Variants of a minibinder against a CopG domain-containing protein

The target was the ribbon-helix-helix protein CopG domain-containing protein from Pseudomonadota.

Target sequence: MPPTIATSLKLPAELKAAIDEDARKQGISSHAYMVRTLADASERARLREQFTQDALAAEQDMLATGMGHTLEDVRAYFVQMAEFRAGRAERPAPLAPRKLL

Starting binder sequence: SASELVDSAYRKGLTPEGVKKVVKIFFSLSGEGNIELPKEILKIVREAETPREGLKKIVDKMSEYLSEEELKELLKAHA

Predicted starting complex, target first:
Amino acid sequence: MPPTIATSLKLPAELKAAIDEDARKQGISSHAYMVRTLADASERARLREQFTQDALAAEQDMLATGMGHTLEDVRAYFVQMAEFRAGRAERPAPLAPRKLL
Amino acid sequence: SASELVDSAYRKGLTPEGVKKVVKIFFSLSGEGNIELPKEILKIVREAETPREGLKKIVDKMSEYLSEEELKELLKAHA
């Protein structure tokens, strides 16, 4: 049984009217519209936070190790990836970093 | 353009994990003789309203170092 929790909201009348109209234009119930809108907002916030945390981790890893990739290695990897997708080669090994610093 | 490349990648199924991998590669490349580039990338990330907008600005910045075809290949590989 999927877990759901009932919640009651008192909405300003003008907001409720706008929600009802927007839901009608999209061909869904006001309940479905509100649930989707809140889920979208929550997911946007999660993805935004993940984007920042992933970038910070990547910077720290690069600074701490001095390891990175040459342009030549990156190009070779993606040439082989293209051949793999075309069915002409094996999937390339993960990019191996080199000491750059 | 950077915007067109990124939009195309998202249409082809670029995921948050793909974005993470692409950005990680950019940090790795930026350490190759440009000590300010990682700071610029992180500033873009911190100021972006969405990951998609952030990635467009990052790809635009990286066009100073990589050709449009190289950037397209990189994004396509993670889409």
């Amino acid at each position: 049984m999927p877990p759901t929790i009932a919640t009651s909201l008192k909405l300003p009348a003008e907001l409720k009217a706008a929600i009802d109209e927007d839901a009608r234009k999209q061909g869904i119930s006001s309940h479905a519209y509100m649930v989707r809108t809140l889920a979208d907002a929550s997911e946007r916030a999660r993805l935004r936070e993940q984007f920042t945390q992933d970038a910070l981790a990547a910077e720290q890893d690069m600074l701490a190790t001095g390891m990175g990739h040459t342009l030549e290695d990156v190009r070779a990897y993606f040439v082989q990836m293209a051949e793999f997708r075309a069915g002409r080669a094996e999937r390339p090994a993960p990019l191996a970093p080199r000491k750059l610093l | 353009s950077a915007s067109e490349l990124v939009d195309s990648a998202y249409r082809k199924g670029l995921t948050p994990e793909g974005v993470k991998k692409v950005v990680k590669i950019f940090f790795s490349l930026s350490g190759e003789g440009n000590i300010e580039l990682p700071k610029e990338i992180l500033k873009i990330v911190r100021e972006a309203e969405t990951p998609r907008e952030g990635l467009k600005k990052i790809v635009d910045k990286m066009s100073e170092y990589l050709s449009e075809e190289e950037l397209k290949e990189l994004l396509k590989a993670h889409a």

All structures and effects on binding were predicted computationally, and none was measured.

In the first trial, the predicted outcome for G31V+L66K was a large loss in binding against the starting design, the initial reference. Binder loop residue G31 had grazed target M62 and L101, and L66, in another loop, had packed against target L71. The variant could not be placed reliably on the target. Either reduced loop flexibility or a charge at a hydrophobic contact may have been responsible.

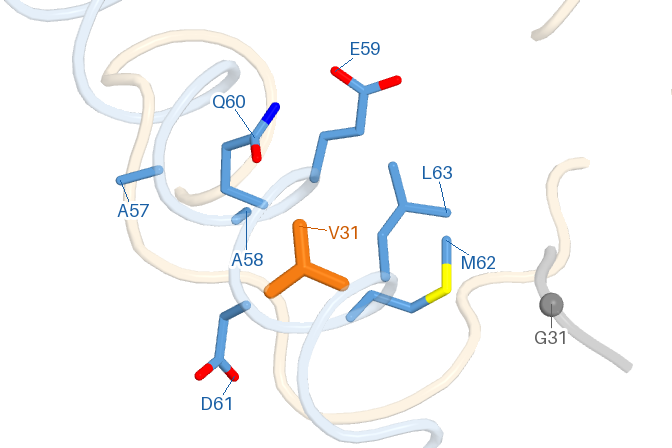
G31V overlaid on the reference pose, with the old residue in gray, the new side chain in orange and target residues A57 to L63 in blue. These views use one predicted model apiece and draw its polar contacts as dashes; the text counts only contacts that most of the models share.

The S28Q+S30V variant appeared in the model to bind more strongly than the reference, and replaced it. At the end of binder helix 2, S28 had rested against target G68, whereas Q28 packed against target H69 and hydrogen-bonded to it, including backbone to backbone. In the following loop, S30 had lacked a stable contact, whereas V30 paired with the H69 backbone and met target L100 and L101. Backbone pairing and nonpolar burial plausibly helped, although neither mutation was tested alone.

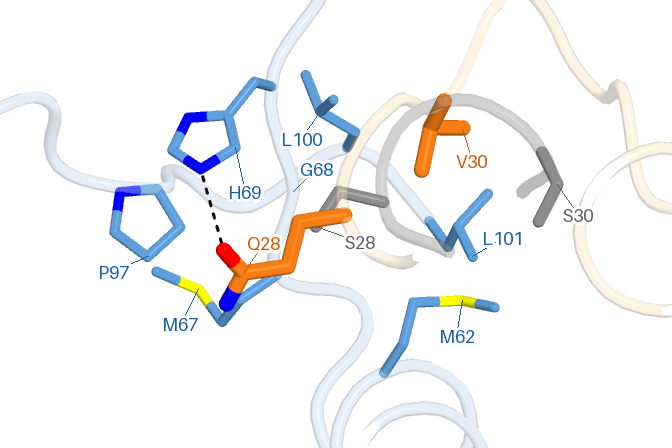
S28Q+S30V with target G68, H69, L100 and L101.

When I25S+G54I+E73Y was examined, predicted binding was greatly diminished. Binder I25 in helix 2 and G54 in helix 4 had only brushed target H69 and F51, respectively, while E73 in helix 5 had packed against target F78 and formed a salt bridge with R85. Tyrosine could not supply that charge, but no dependable complex emerged and the three effects could not be separated.

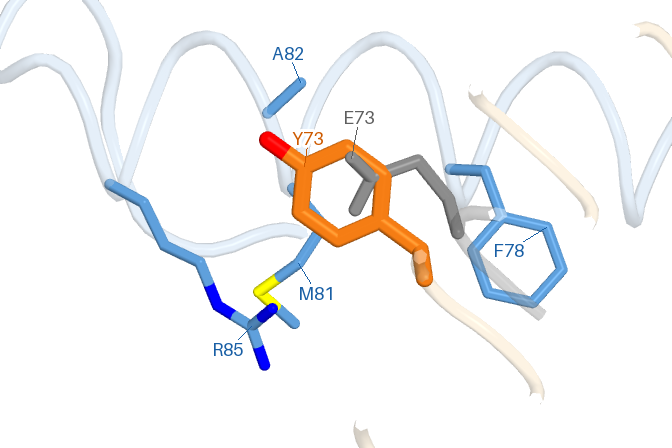
E73Y with target F78, M81, A82 and R85.

Introducing G54M alone gave much looser predicted binding, with no well-defined pose. Binder G54 had lain just within reach of target F51. Both variants with a bulky residue here fared badly, suggesting that there was little room for a side chain.

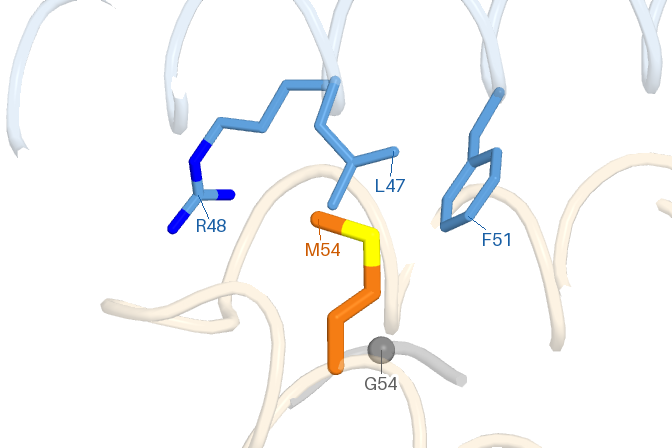
G54M with target L47, R48 and F51.

For V30L, the computed outcome relative to the reference was essentially no change, and valine was kept. The leucine in this binder loop retained neither the backbone hydrogen bond to target H69 nor the packing against L100 and L101. The contacts did not explain why this cost so little.

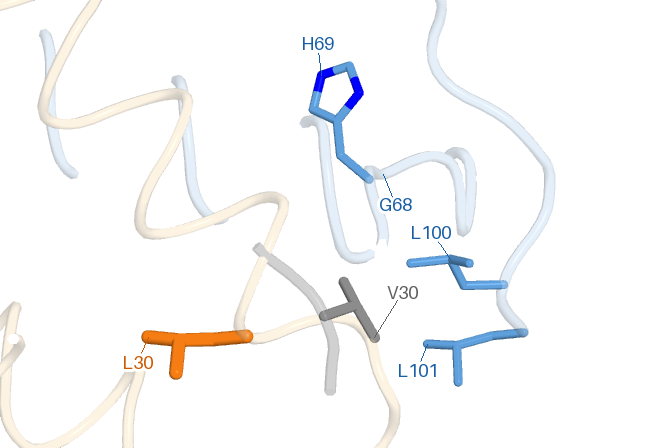
V30L with target G68, H69, L100 and L101.

The V30S+L42E+L74Y variant was predicted to bind far less strongly than the reference, and its placement was uncertain. Binder V30 had engaged target H69, L100 and L101, L42 in helix 3 had covered target A55, L56 and E59, and L74 in helix 5 had met target F78. A glutamate on a largely nonpolar patch beside E59 was a plausible liability, though its effect was not isolated.

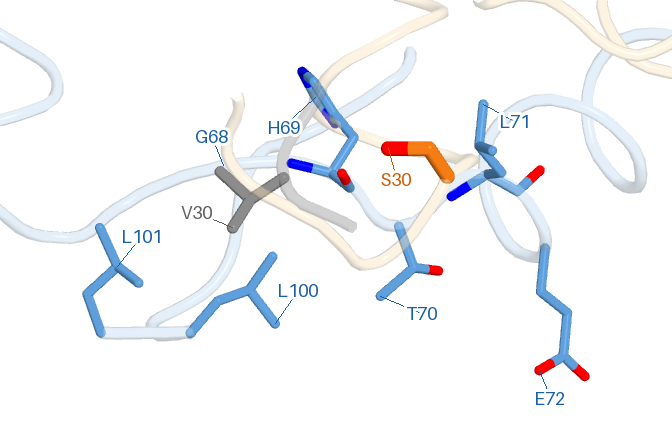
V30S overlaid on the reference pose, with target H69, L100 and L101.

Next, I25V+E47K+K76R was examined, and modelled binding was largely unaffected. Binder position 25 lost its marginal contact with target H69, position 47 in helix 3 still skimmed target R48, and position 76 in helix 5 still held a positive charge near target R85. Binder Q28 gained packing against target G68. The mutated sites seemed peripheral in this pose, and the reference was retained.

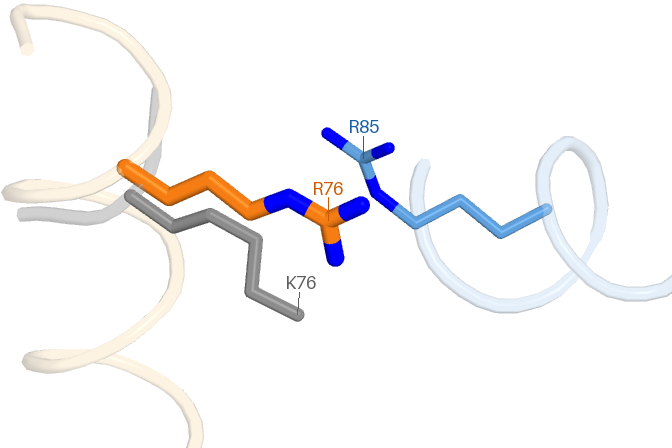
K76R with target R85.

With T50S+P51A introduced, predicted binding held steady, and the pair was not carried forward. Binder loop position 50 stayed at the fringe of target R48. P51 in helix 4 had packed against target L47, R48 and F51, while the smaller alanine reached only F51. A new contact between binder I58 and target F51 may have compensated.

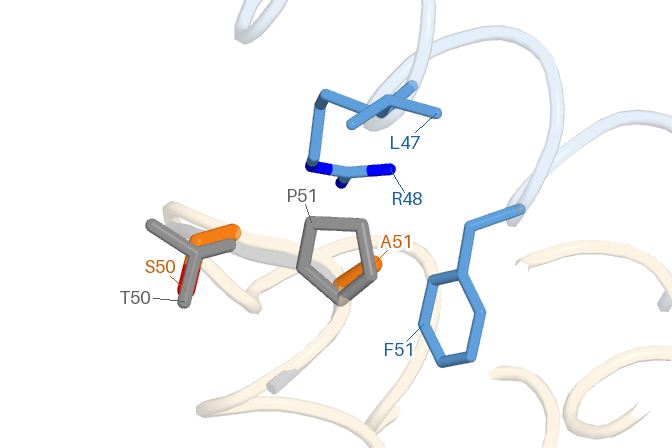
T50S+P51A with target L47, R48 and F51.

The predicted result of Q28N+P51F, compared with the reference, was a large loss, and no reliable pose was found. The shorter asparagine may have been unable to reproduce the contacts of binder Q28 with target H69. Alternatively, phenylalanine may have crowded the site by target L47, R48 and F51 that had accepted proline and alanine.

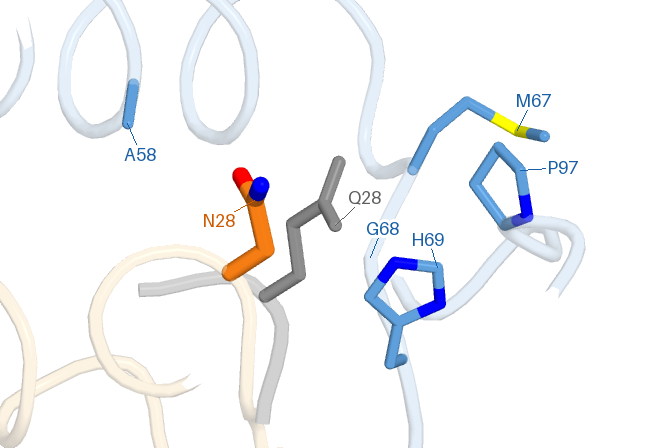
Q28N with target M67, G68, H69 and P97.

The F27I variant appeared in the model to bind far more strongly, and became the reference. In binder helix 2, isoleucine touched the same target residues as phenylalanine had: A55, A58 and E59. Nearby, binder I25 gained target L95, and Q28 exchanged its packing and one hydrogen bond with target H69 for hydrogen bonds to D61 and the A58 backbone. The smaller aliphatic side chain probably let the helix settle better against the two target alanines.

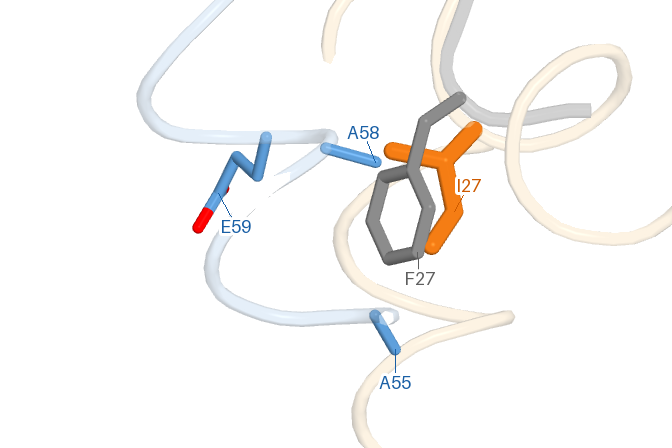
F27I with target A55, A58 and E59.

L66M was then examined. Predicted binding was enhanced, and the mutation was carried forward. The binder loop leucine had contacted target L71, while methionine reached both L71 and R75. Binder I25 gained target V74 and binder I35 gained target M62 and L101, although binder Y65 lost a backbone hydrogen bond to R75. A longer, flexible chain that remained nonpolar apparently suited this site.

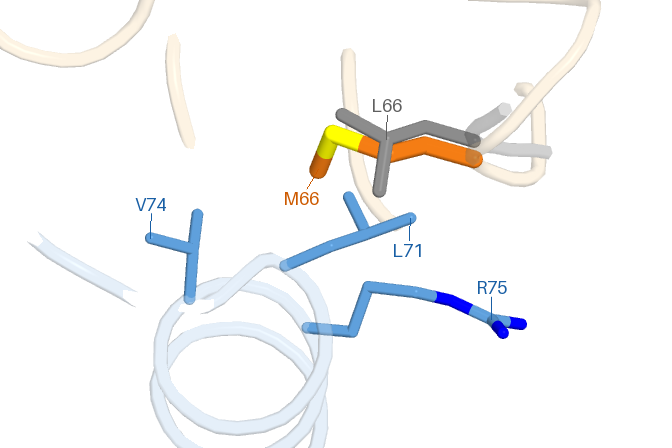
L66M with target L71, V74 and R75.

Introducing I27K led to much looser computed binding and left the binder without a convincing pose. In the reference, binder I27 lay against target A58 and E59. Although lysine might have paired with E59, the cost of burying its charge between helices presumably outweighed any attraction.

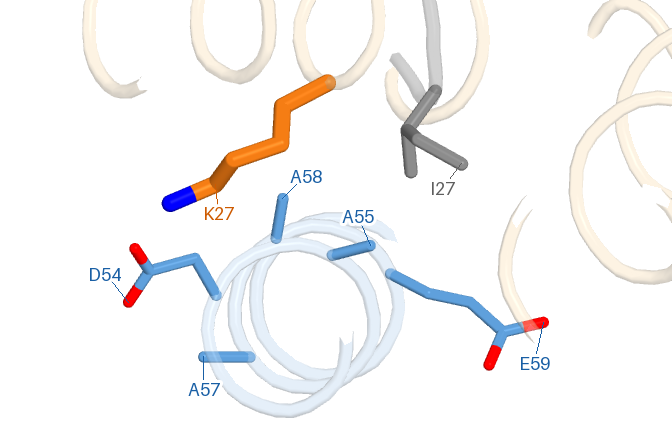
I27K overlaid on the reference pose, with target A55, A58 and E59.

The predicted outcome for E70Q was neither a gain nor a loss, so the reference stood. In binder helix 5, glutamine preserved the packing against target R75 and V79 but gave up the salt bridge to R75. Binder Y65 regained its backbone hydrogen bond to R75, and M66 shifted from R75 to target V74. The salt bridge thus seemed dispensable or readily compensated.

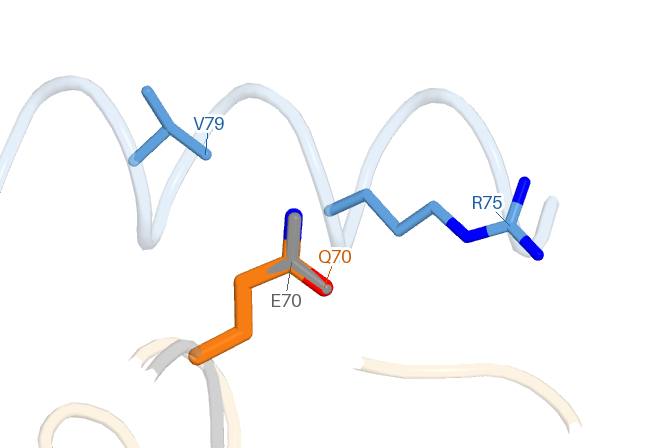
E70Q with target R75 and V79.

The Q28F+L74V+A77T variant was predicted to bind more strongly than the reference, and all three mutations were kept. Binder F28 gave up the glutamine's hydrogen bonds to target A58 and D61, retained backbone pairing with H69, and packed across D61, M62, M67, G68, H69 and P97. In binder helix 5, V74 still met target F78, while T77 grazed F78 but no longer R85. Binder K24 gained a salt bridge with target D61, and binder E73 reached target M81. The broad aromatic contact was a likely contributor, but no variant isolated it.

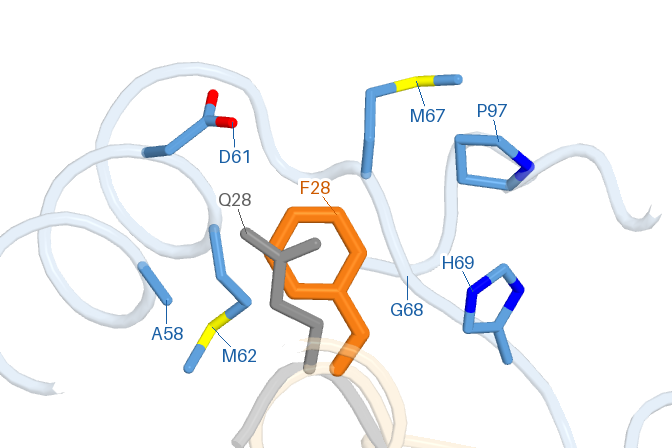
Q28F with target D61, M62, M67, G68, H69 and P97.

When R46Y was examined, modelled binding was sharply diminished and the complex became poorly defined. Binder R46, in helix 3, had hydrogen-bonded to target R48 through its backbone. Tyrosine could in principle do the same, so the contacts left this result unexplained.

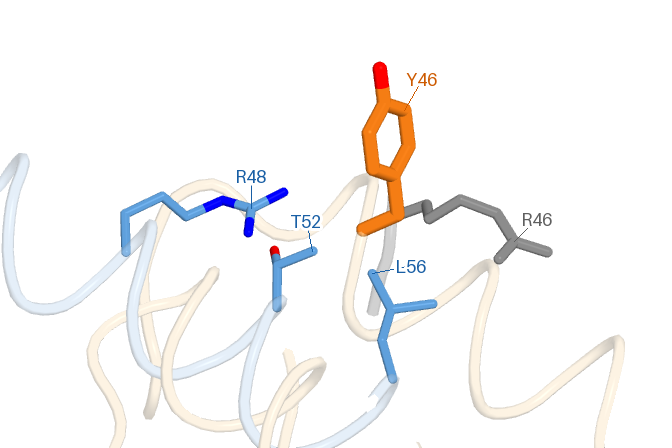
R46Y overlaid on the reference pose, with target R48, T52 and L56.

Introducing K20M produced much looser predicted binding, again without a trustworthy pose. Binder K20 in helix 2 had packed against target D54. No salt bridge had been modelled there, but a positive charge near the aspartate may have mattered, since methionine is similar in size and neutral.

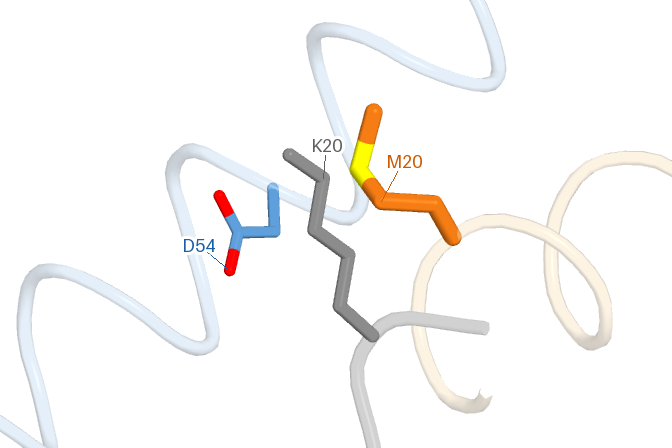
K20M with target D54.

The best design overall carried F27I+S28F+S30V+L66M+L74V+A77T. It had a confidently modelled interface and was predicted to bind far better than the starting design.

Final binder sequence: SASELVDSAYRKGLTPEGVKKVVKIFIFLVGEGNIELPKEILKIVREAETPREGLKKIVDKMSEYMSEEELKEVLKTHA

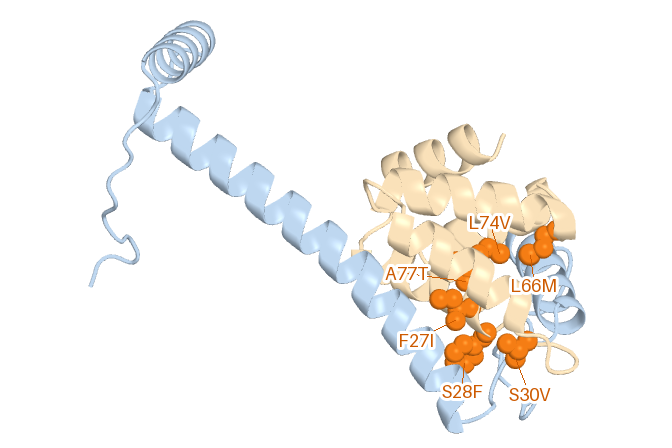
The final complex, with the target in pale blue, the binder in pale orange and side chains differing from the start as orange spheres.

Taken together, the predictions favored a largely nonpolar interface built around binder helix 2 and the following loop. The clearest preferences were isoleucine at binder position 27, against target A55, A58 and E59, and methionine at 66, against target L71, V74 and R75. Phenylalanine at 28 and valine at 30, both paired with the backbone of target H69, were favored in combination with other mutations, and leucine served about equally at 30. Binder L42 and V45 covered the target helix from F51 to E59, while binder E73 and V74 met target F78, although none was tested individually.

The predictions also favored retaining binder K20 and R46, and avoiding lysine at 27 and bulk at 54. Charge at 42 or 66 and an aromatic ring at 51 were suspect, but appeared only alongside other mutations. Removing the salt bridge at binder position 70 made little predicted difference.